A tyrosine at one end of a long helical face marked the binding site on this target, a P27 family phage terminase small subunit from Eubacteriales. The binder was an 80-residue minibinder. All structures and outcomes here were computed, and none was confirmed by experiment.

Target sequence: MNYTKMKKYKELKKSLLQQLEESKNNTTYFIDLVEAYMQLWIICQKLNDDINERGVQIMYQNGQNQWGYKKNDSVNELAKTNAQMLKILTQLNIKANILEKVEEEDDEL

Starting design: DDDDDDDERERAYATFEFLAPSFDALLRVRKVTGSADADEIRKIAEFFQKRLIAYANALGDKPLRKRVERMFEKFEKIIQ

The predicted pose of the binder on its target:
């Protein structure tokens, strides 16, 4: 599945870039962080698709005629990836606000 | 001036430290989803690879550059 063609991908990326532009923080550094966020978003979609397909628990054989369940590894990796995305989002919000207050008097758009 | 250069270096280091863990996430997705599309993962990796090496070069930080090279070597071994 090509996630970059999804309307949700395009709208999210546009919204983040617009927030950078409105904050006057559309520098190379913050643009790179938005791109990283969008790549991690794609990763999250792949992990979600795997969880939807295989479920949150996967049955496995742990002996002859013995069966058990273990967590789908995608669940844990989804949580880690979401945490990284939140760190990036926080960086974009905090750095944009700090840069605007420090660098600018208020005479820009 | 020196203050502006210090600010730019701080921003570059901070950005690098967000990009590097994000690149590592690609390796984990490939491992845990099984038949995940390796070609798509490589395309995503190209973005991070270009940016990480560009930041390391711009900072002139030799240990950081070696760290980036090791990250890329590890990625290629796993994505095969």
């Amino acid at each position: 599945m090509n996630y970059t063609k999804m309307k949700k991908y395009k709208e999210l990326k546009k919204s983040l870039l617009q927030q950078l532009e409105e904050s006057k923080n559309n520098t190379t550094y913050f643009i790179d962080l938005v791109e990283a966020y969008m790549q991690l978003w794609i990763i999250c979609q792949k992990l979600n698709d795997d969880i939807n397909e295989r479920g949150v628990q996967i049955m496995y054989q742990n002996g002859q005629n013995q069966w058990g369940y273990k967590k789908n590894d995608s669940v844990n990796e989804l949580a880690k990836t979401n945490a990284q995305m939140l760190k990036i989002l926080t960086q974009l919000n905090i750095k944009a606000n700090i840069l605007e207050k420090v660098e600018e008097e208020d005479d820009e758009l | 001036d020196d203050d502006d250069d210090d600010d730019e270096r701080e921003r570059a280091y901070a950005t690098f430290e967000f990009l590097a863990p994000s690149f590592d996430a690609l390796l984990r997705v490939r491992k845990v989803t099984g038949s995940a599309d390796a070609d798509e993962i490589r395309k995503i990796a190209e973005f991070f690879q270009k940016r990480l090496i560009a930041y390391a070069n711009a900072l002139g930080d030799k240990p950081l550059r070696k760290r980036v090279e090791r990250m890329f070597e590890k990625f290629e071994k796993i994505i095969q």

That tyrosine, target Tyr29, was surrounded by binder Glu8, Arg11, Ala12, Thr15 and Tyr55. The binder's first helix ran from there past target Leu33, Leu40 and Ile43 to Glu77, while its second followed the target from Asp32 to Lys46. Each trial was made on the template, meaning the best design so far, and compared with it.

For the Glu8Asp + Ala14Val + Leu19Phe variant, predicted affinity declined sharply. In the first helix, Glu8 had hydrogen-bonded to target Tyr29, Ala14 had no steady partner, and Leu19 had grazed target Asp32 and Ala36. The variant could not be placed with confidence, so no new contacts explained the loss.

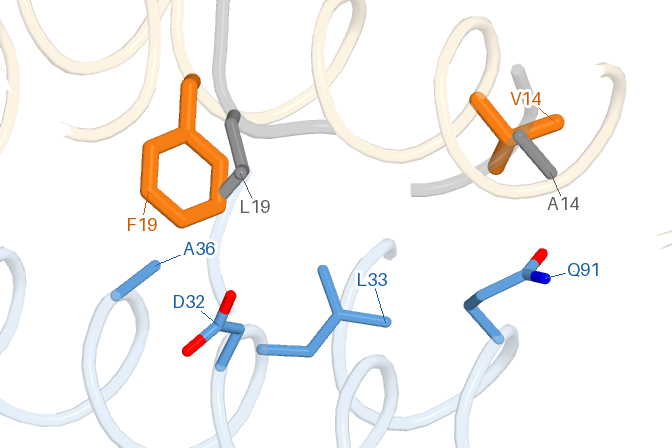
Leu19Phe and Ala14Val near target Asp32, Leu33, Ala36 and Gln91, with old side chains gray, new ones orange and target residues blue. Throughout, dashed lines are the polar contacts of just the one model drawn; the description keeps to bonds found in a majority of the models.

The Glu40Leu + Phe47Met variant was predicted to associate less readily than the template. In the second helix, position 40 traded a salt bridge with target Lys46 for packing against target Tyr3 and Ile42, and binder Asp37 took over the lysine. Met47 kept target Glu35 and reached Gln39, but lost the ring's contacts with target Asp32 and Ala36. Either edit could have been responsible.

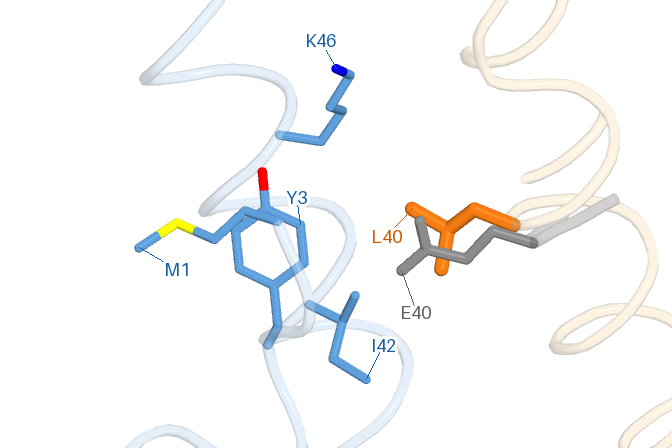
Glu40Leu beside target Tyr3, Ile42 and Lys46.

Against the template, Ser22Leu + Phe47Tyr was computed to be far worse. Binder Ser22 had touched target Leu40 and hydrogen-bonded to Gln84, a bond that a leucine side chain cannot make. Tyr47 added a hydroxyl to a ring that had rested on target Asp32, Glu35 and Ala36. No reliable pose emerged to show which mattered.

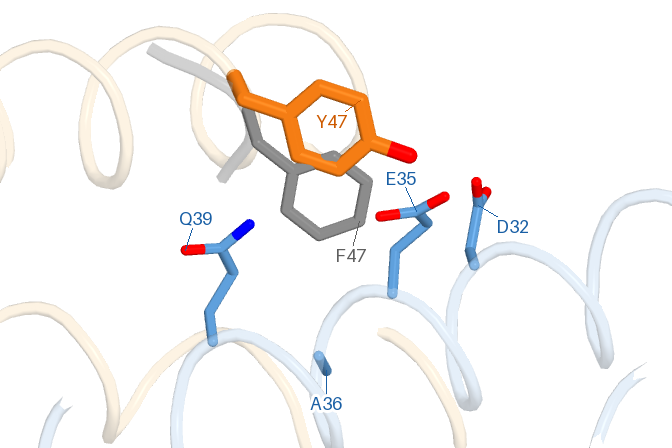
Phe47Tyr with target Asp32, Glu35, Ala36 and Gln39.

For Phe18Tyr + Arg28Ile, modelled affinity fell steeply. Binder Tyr18 still lay against target Lys87, Ile88 and Gln91, but lost target Leu33 and the backbone hydrogen bond to Gln84, perhaps because a hydroxyl suited this partly nonpolar patch poorly. Binder Ile28 touched target Asp73 and Glu77 without arginine's salt bridge to the latter. Other packing along the first helix loosened too.

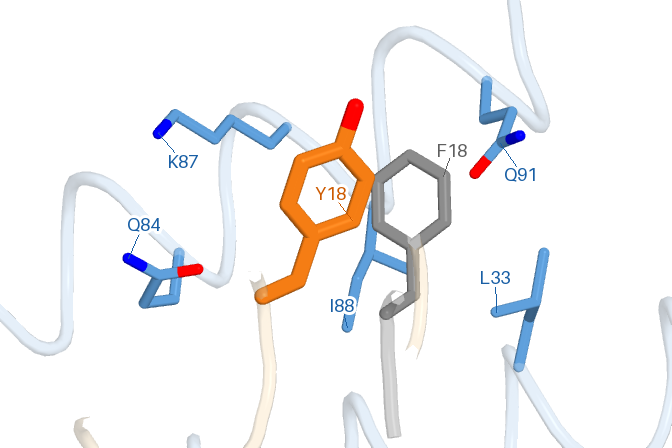
Phe18Tyr among target Leu33, Gln84, Lys87, Ile88 and Gln91.

The Leu19Ser + Asp37Glu + Phe48Met variant was expected to associate much less readily than the template. Binder Leu19 had only brushed target Asp32 and Ala36, as Asp37 had target Lys46, whereas Phe48 had pressed against target Ala36 and Gln39. Losing that ring was a plausible cause, but the new binding geometry was uncertain.

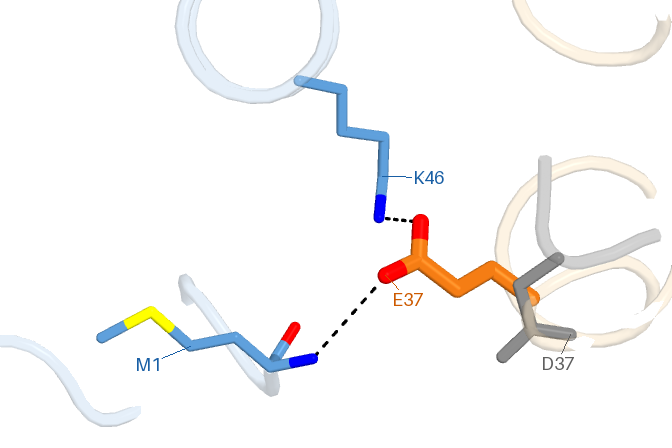
Asp37Glu near target Met1 and Lys46.

Compared with the template, Arg28Gly was predicted to bind better, and it was carried forward. Late in the first helix, Arg28 had formed a salt bridge with target Glu77 while lying close to the positive target Lys80. Glycine hardly reached Glu77. Relief of the repulsion may have outweighed the lost bridge, and the second helix also gained contacts: binder Asp37 paired with target Lys46, Ile44 met target Ile43, and Phe47 met target Gln39.

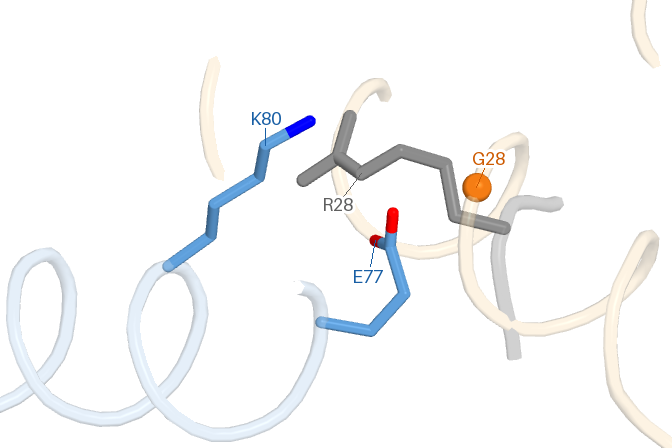
Arg28Gly beside target Glu77 and Lys80.

For Leu19Phe + Ile44Met, predicted affinity dropped heavily. Binder Leu19 had skimmed target Asp32, Leu33 and Ala36, and binder Ile44 had rested on target Gln39 and Ile43. As with the earlier variant carrying Phe19, no dependable complex resulted. A ring may have been too bulky there, although that edit was never tried alone.

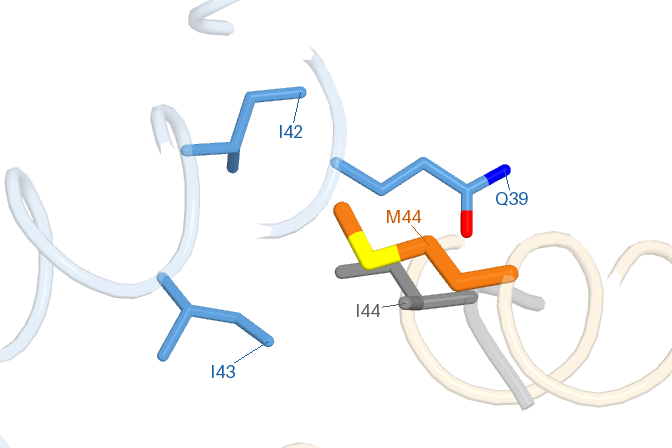
Ile44Met with target Gln39, Ile42 and Ile43.

The Arg51Asp variant was modelled as associating far less readily than the template. From the second helix, Arg51 had made a salt bridge with target Asp32. The variant's position was unresolved, but the likely cost was replacing a long, positive partner with a short side chain that would repel the target's acid.

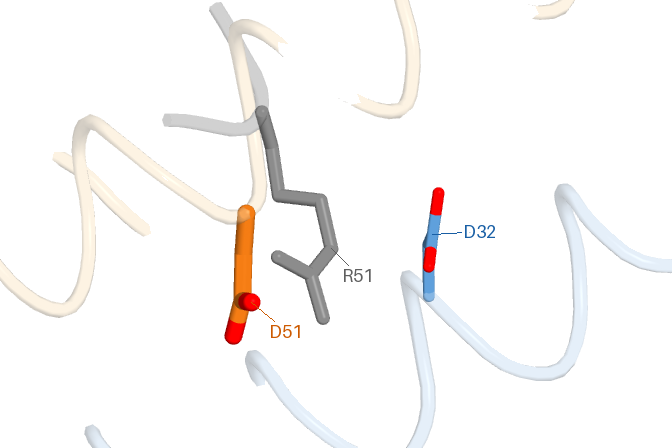
Arg51Asp, laid onto the earlier design's pose, opposite target Asp32.

Relative to the template, Phe18Leu + Gly28Asp + Val32Glu came out far worse in the prediction. Binder Leu18 kept most of the ring's contacts but lost target Ile88. Binder Asp28 gained a salt bridge with target Lys80 yet sat beside target Glu77, and binder Glu32 approached target Asp73. Repulsion from these acids and thinner packing could both have contributed.

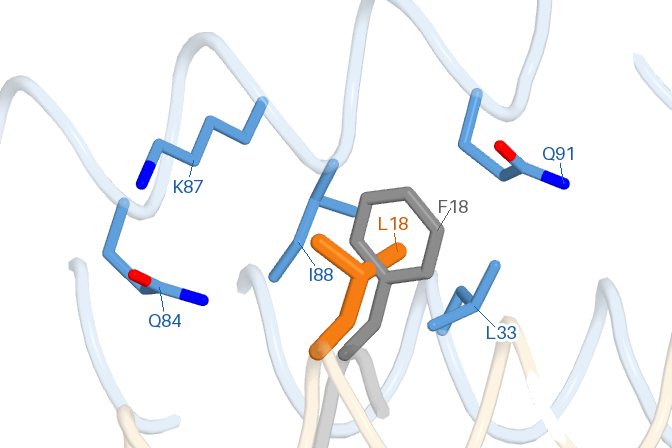
Phe18Leu among target Leu33, Gln84, Lys87, Ile88 and Gln91.

For Phe48Ile, computed affinity declined sharply. Binder Phe48 had covered target Ala36, Gln39 and Leu40, and this edit alone left the binder without a trustworthy placement. Isoleucine is also hydrophobic, so the reach and flat shape of the ring probably mattered over the target's small alanine.

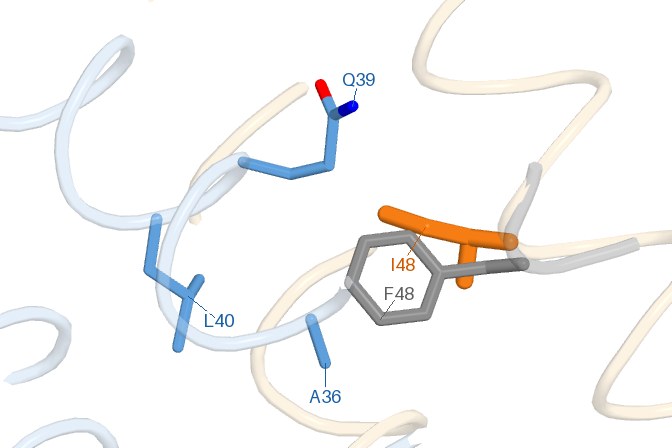
Phe48Ile facing target Ala36, Gln39 and Leu40.

The Ala25Ser variant was predicted to associate about as readily as the template and was not kept. In the first helix, Ala25 had only grazed target Glu77. Serine did the same and brushed target Leu40, with no hydrogen bond to the target appearing for its hydroxyl.

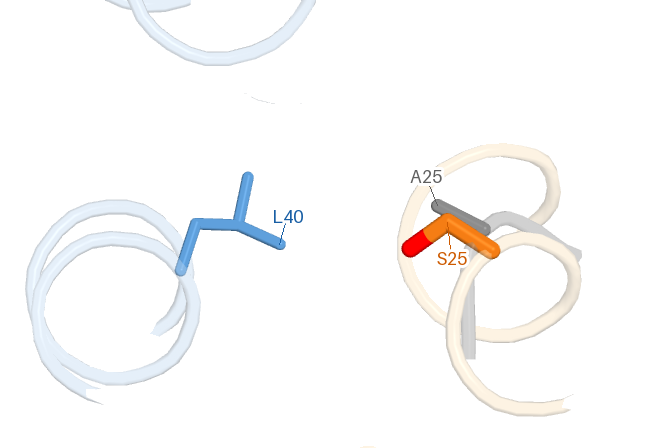
Ala25Ser near target Leu40.

Against the template, Val32Leu was computed to bind worse. At the end of the first helix, valine had rested on target Asp73 and Glu77, whereas leucine met target Asp73 and Ser74. The shorter side chain seemingly fitted this polar surface better.

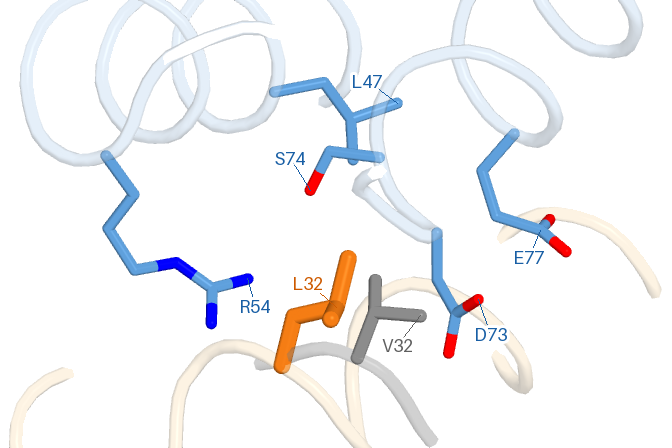
Val32Leu with target Leu47, Arg54, Asp73, Ser74 and Glu77.

For Asp37Ser + Phe48Leu, expected affinity fell steeply. The edits removed both the charge that paired with target Lys46 and the ring over target Ala36, Gln39 and Leu40. No convincing pose was found, which echoed Phe48Ile, though the lost salt bridge may have shared the blame.

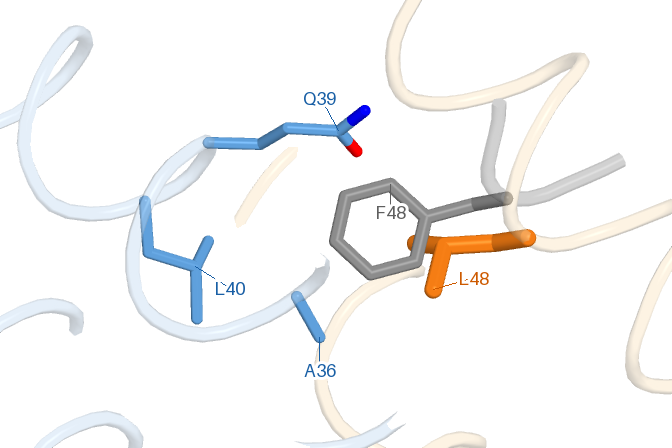
Phe48Leu facing target Ala36, Gln39 and Leu40.

The Thr33Leu + Glu40Leu + Ala58Glu variant was predicted to associate more readily than the template, and replaced it. In the binder's loop, Thr33 had by then no steady contact, while leucine reached the nonpolar target Leu47. Binder Leu40 gave up a salt bridge but lay against target Tyr3, Ile42 and Lys46. Binder Glu58 hydrogen-bonded to target Tyr29, which alanine had not engaged. Glu40Leu had also appeared in a losing pair, so its own worth remained unclear.

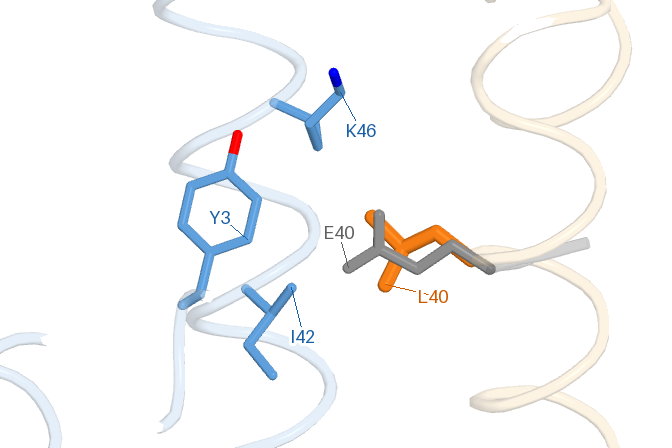
Glu40Leu with target Tyr3, Ile42 and Lys46.

Compared with the template, Thr15Met + Pro21Gln + Ile41Phe was modelled as worse. Binder Met15 added target Asp32 to threonine's contacts with Tyr29 and Leu33. Binder Gln21 stayed marginal near target Gln84, and Phe41 lost a faint touch on target Ile43. Meanwhile, binder Glu8 lost a hydrogen bond to target Tyr29, and Phe18 came away from target Leu33 and Ile88, suggesting that added bulk had disturbed the first helix.

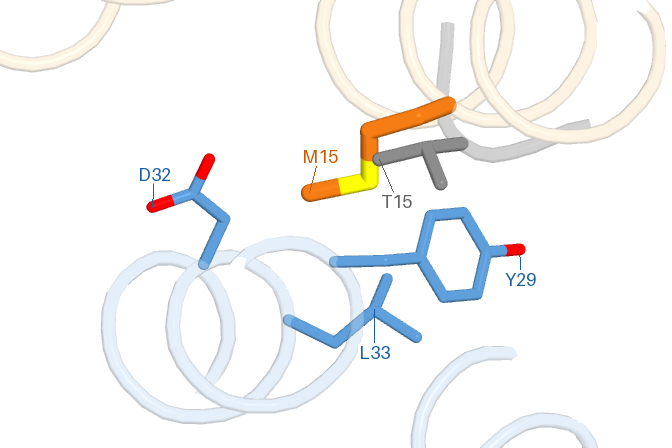
Thr15Met beside target Tyr29, Asp32 and Leu33.

For Phe18Leu + Leu19Ala + Tyr55Arg, predicted affinity dropped heavily. The first two edits shrank neighbouring hydrophobic side chains near target Leu33. The third removed a second-helix ring that had leaned on target Tyr29 and hydrogen-bonded to target Asp32. The resulting complex was too uncertain to separate these effects.

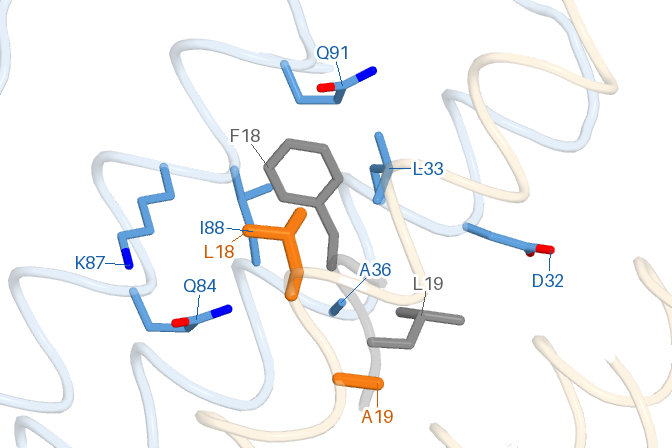
Phe18Leu and Leu19Ala near target Asp32, Leu33, Ala36, Ile88 and Gln91.

The Ala25Val variant was expected to associate about as readily as the template, which stayed unchanged. Binder Val25 settled against target Thr81, where alanine had merely skimmed target Glu77. Together with the serine result, this suggested a position that tolerated small side chains without rewarding them.

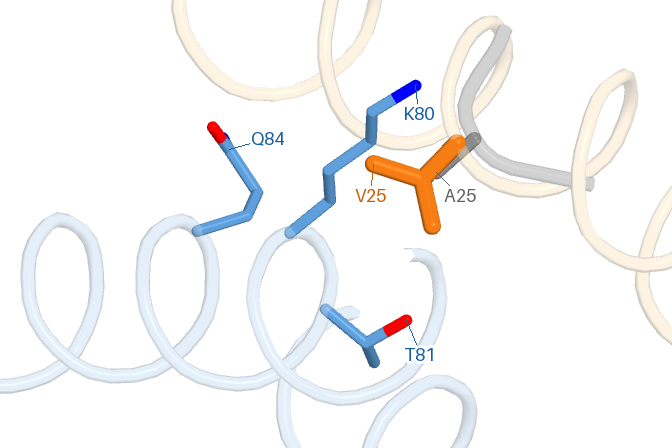
Ala25Val with target Lys80, Thr81 and Gln84.

Relative to the template, Leu26Arg + Leu33Ala + Phe48Arg was computed to be far worse. Binder Leu26 had met target Ile43, the loop leucine target Leu47, and Phe48 the patch around target Ala36. The variant could not be positioned reliably, plausibly because it put charges against largely nonpolar surfaces while shortening the loop's reach.

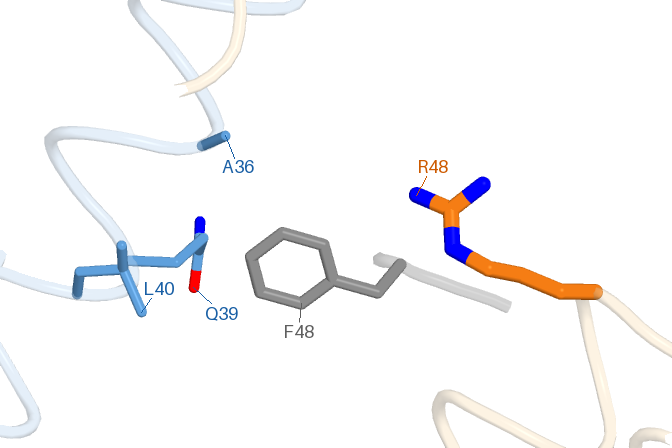
Phe48Arg, laid onto the earlier design's pose, facing target Ala36, Gln39 and Leu40.

For Arg11Met + Ala14Glu, predicted affinity improved, and both edits were kept. Early in the first helix, Met11 retained arginine's contact with target Tyr29 and added target Phe30, giving both rings a flexible, nonpolar partner. Where Ala14 had made no steady contact, glutamate formed a hydrogen bond with target Gln91 and a salt bridge with target Lys95. Elsewhere, binder Phe47 gained target Asp32 and binder Leu40 lost target Ile42. Either edit, or both, could have supplied the benefit.

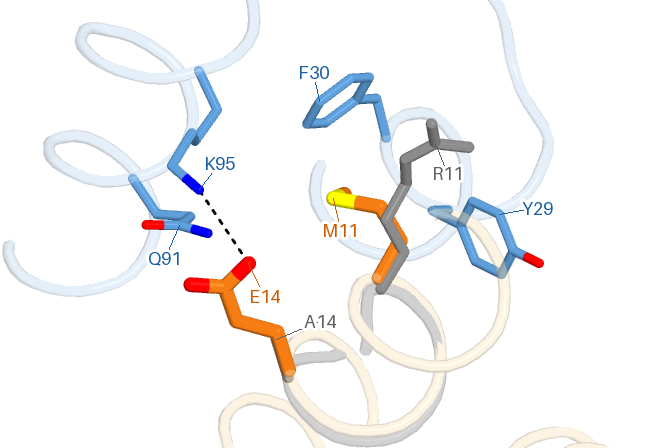
Arg11Met and Ala14Glu with target Tyr29, Phe30, Gln91 and Lys95.

That variant was the best overall, with a confidently modelled interface and far better predicted binding than the start. It carried Arg11Met + Ala14Glu + Arg28Gly + Thr33Leu + Glu40Leu + Ala58Glu.

Final design: DDDDDDDEREMAYETFEFLAPSFDALLGVRKVLGSADADLIRKIAEFFQKRLIAYANELGDKPLRKRVERMFEKFEKIIQ

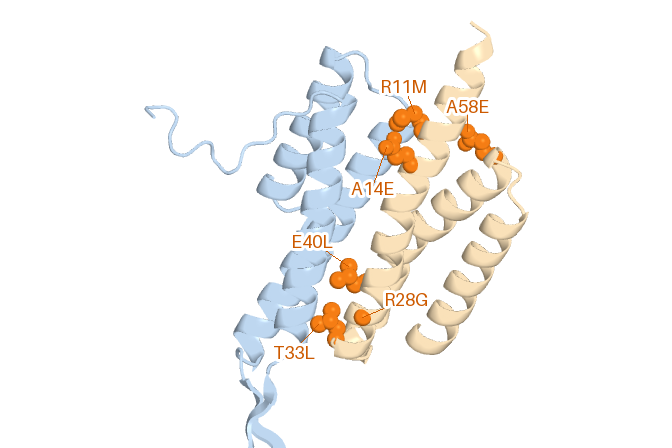
The whole final complex, with the target pale blue, the binder pale orange and side chains that differ from the start as orange spheres.

The predictions favored a hydrophobic binder face bordered by matched charges. Single edits gave the clearest evidence: phenylalanine at 48 over target Ala36 and Gln39, arginine at 51 opposite target Asp32, compact valine at 32, and glycine over arginine at 28, near target Glu77 and Lys80. Combined edits suggested keeping binder Phe18 against target Leu33 and Ile88, Leu26 and Ile44 against target Ile43, and the rings of Phe47 and Tyr55 by target Asp32.

At the edges, the predictions favored, as groups of edits, nonpolar side chains at binder positions 11, 33 and 40, with glutamates at 14 and 58 reaching target Lys95 and Tyr29. They disfavored losing the ring at 48, an acid at 51 and leucine at 32. Less certainly, they also argued against replacing binder Phe18 or Leu19, and against placing acids beside target Asp73 and Glu77.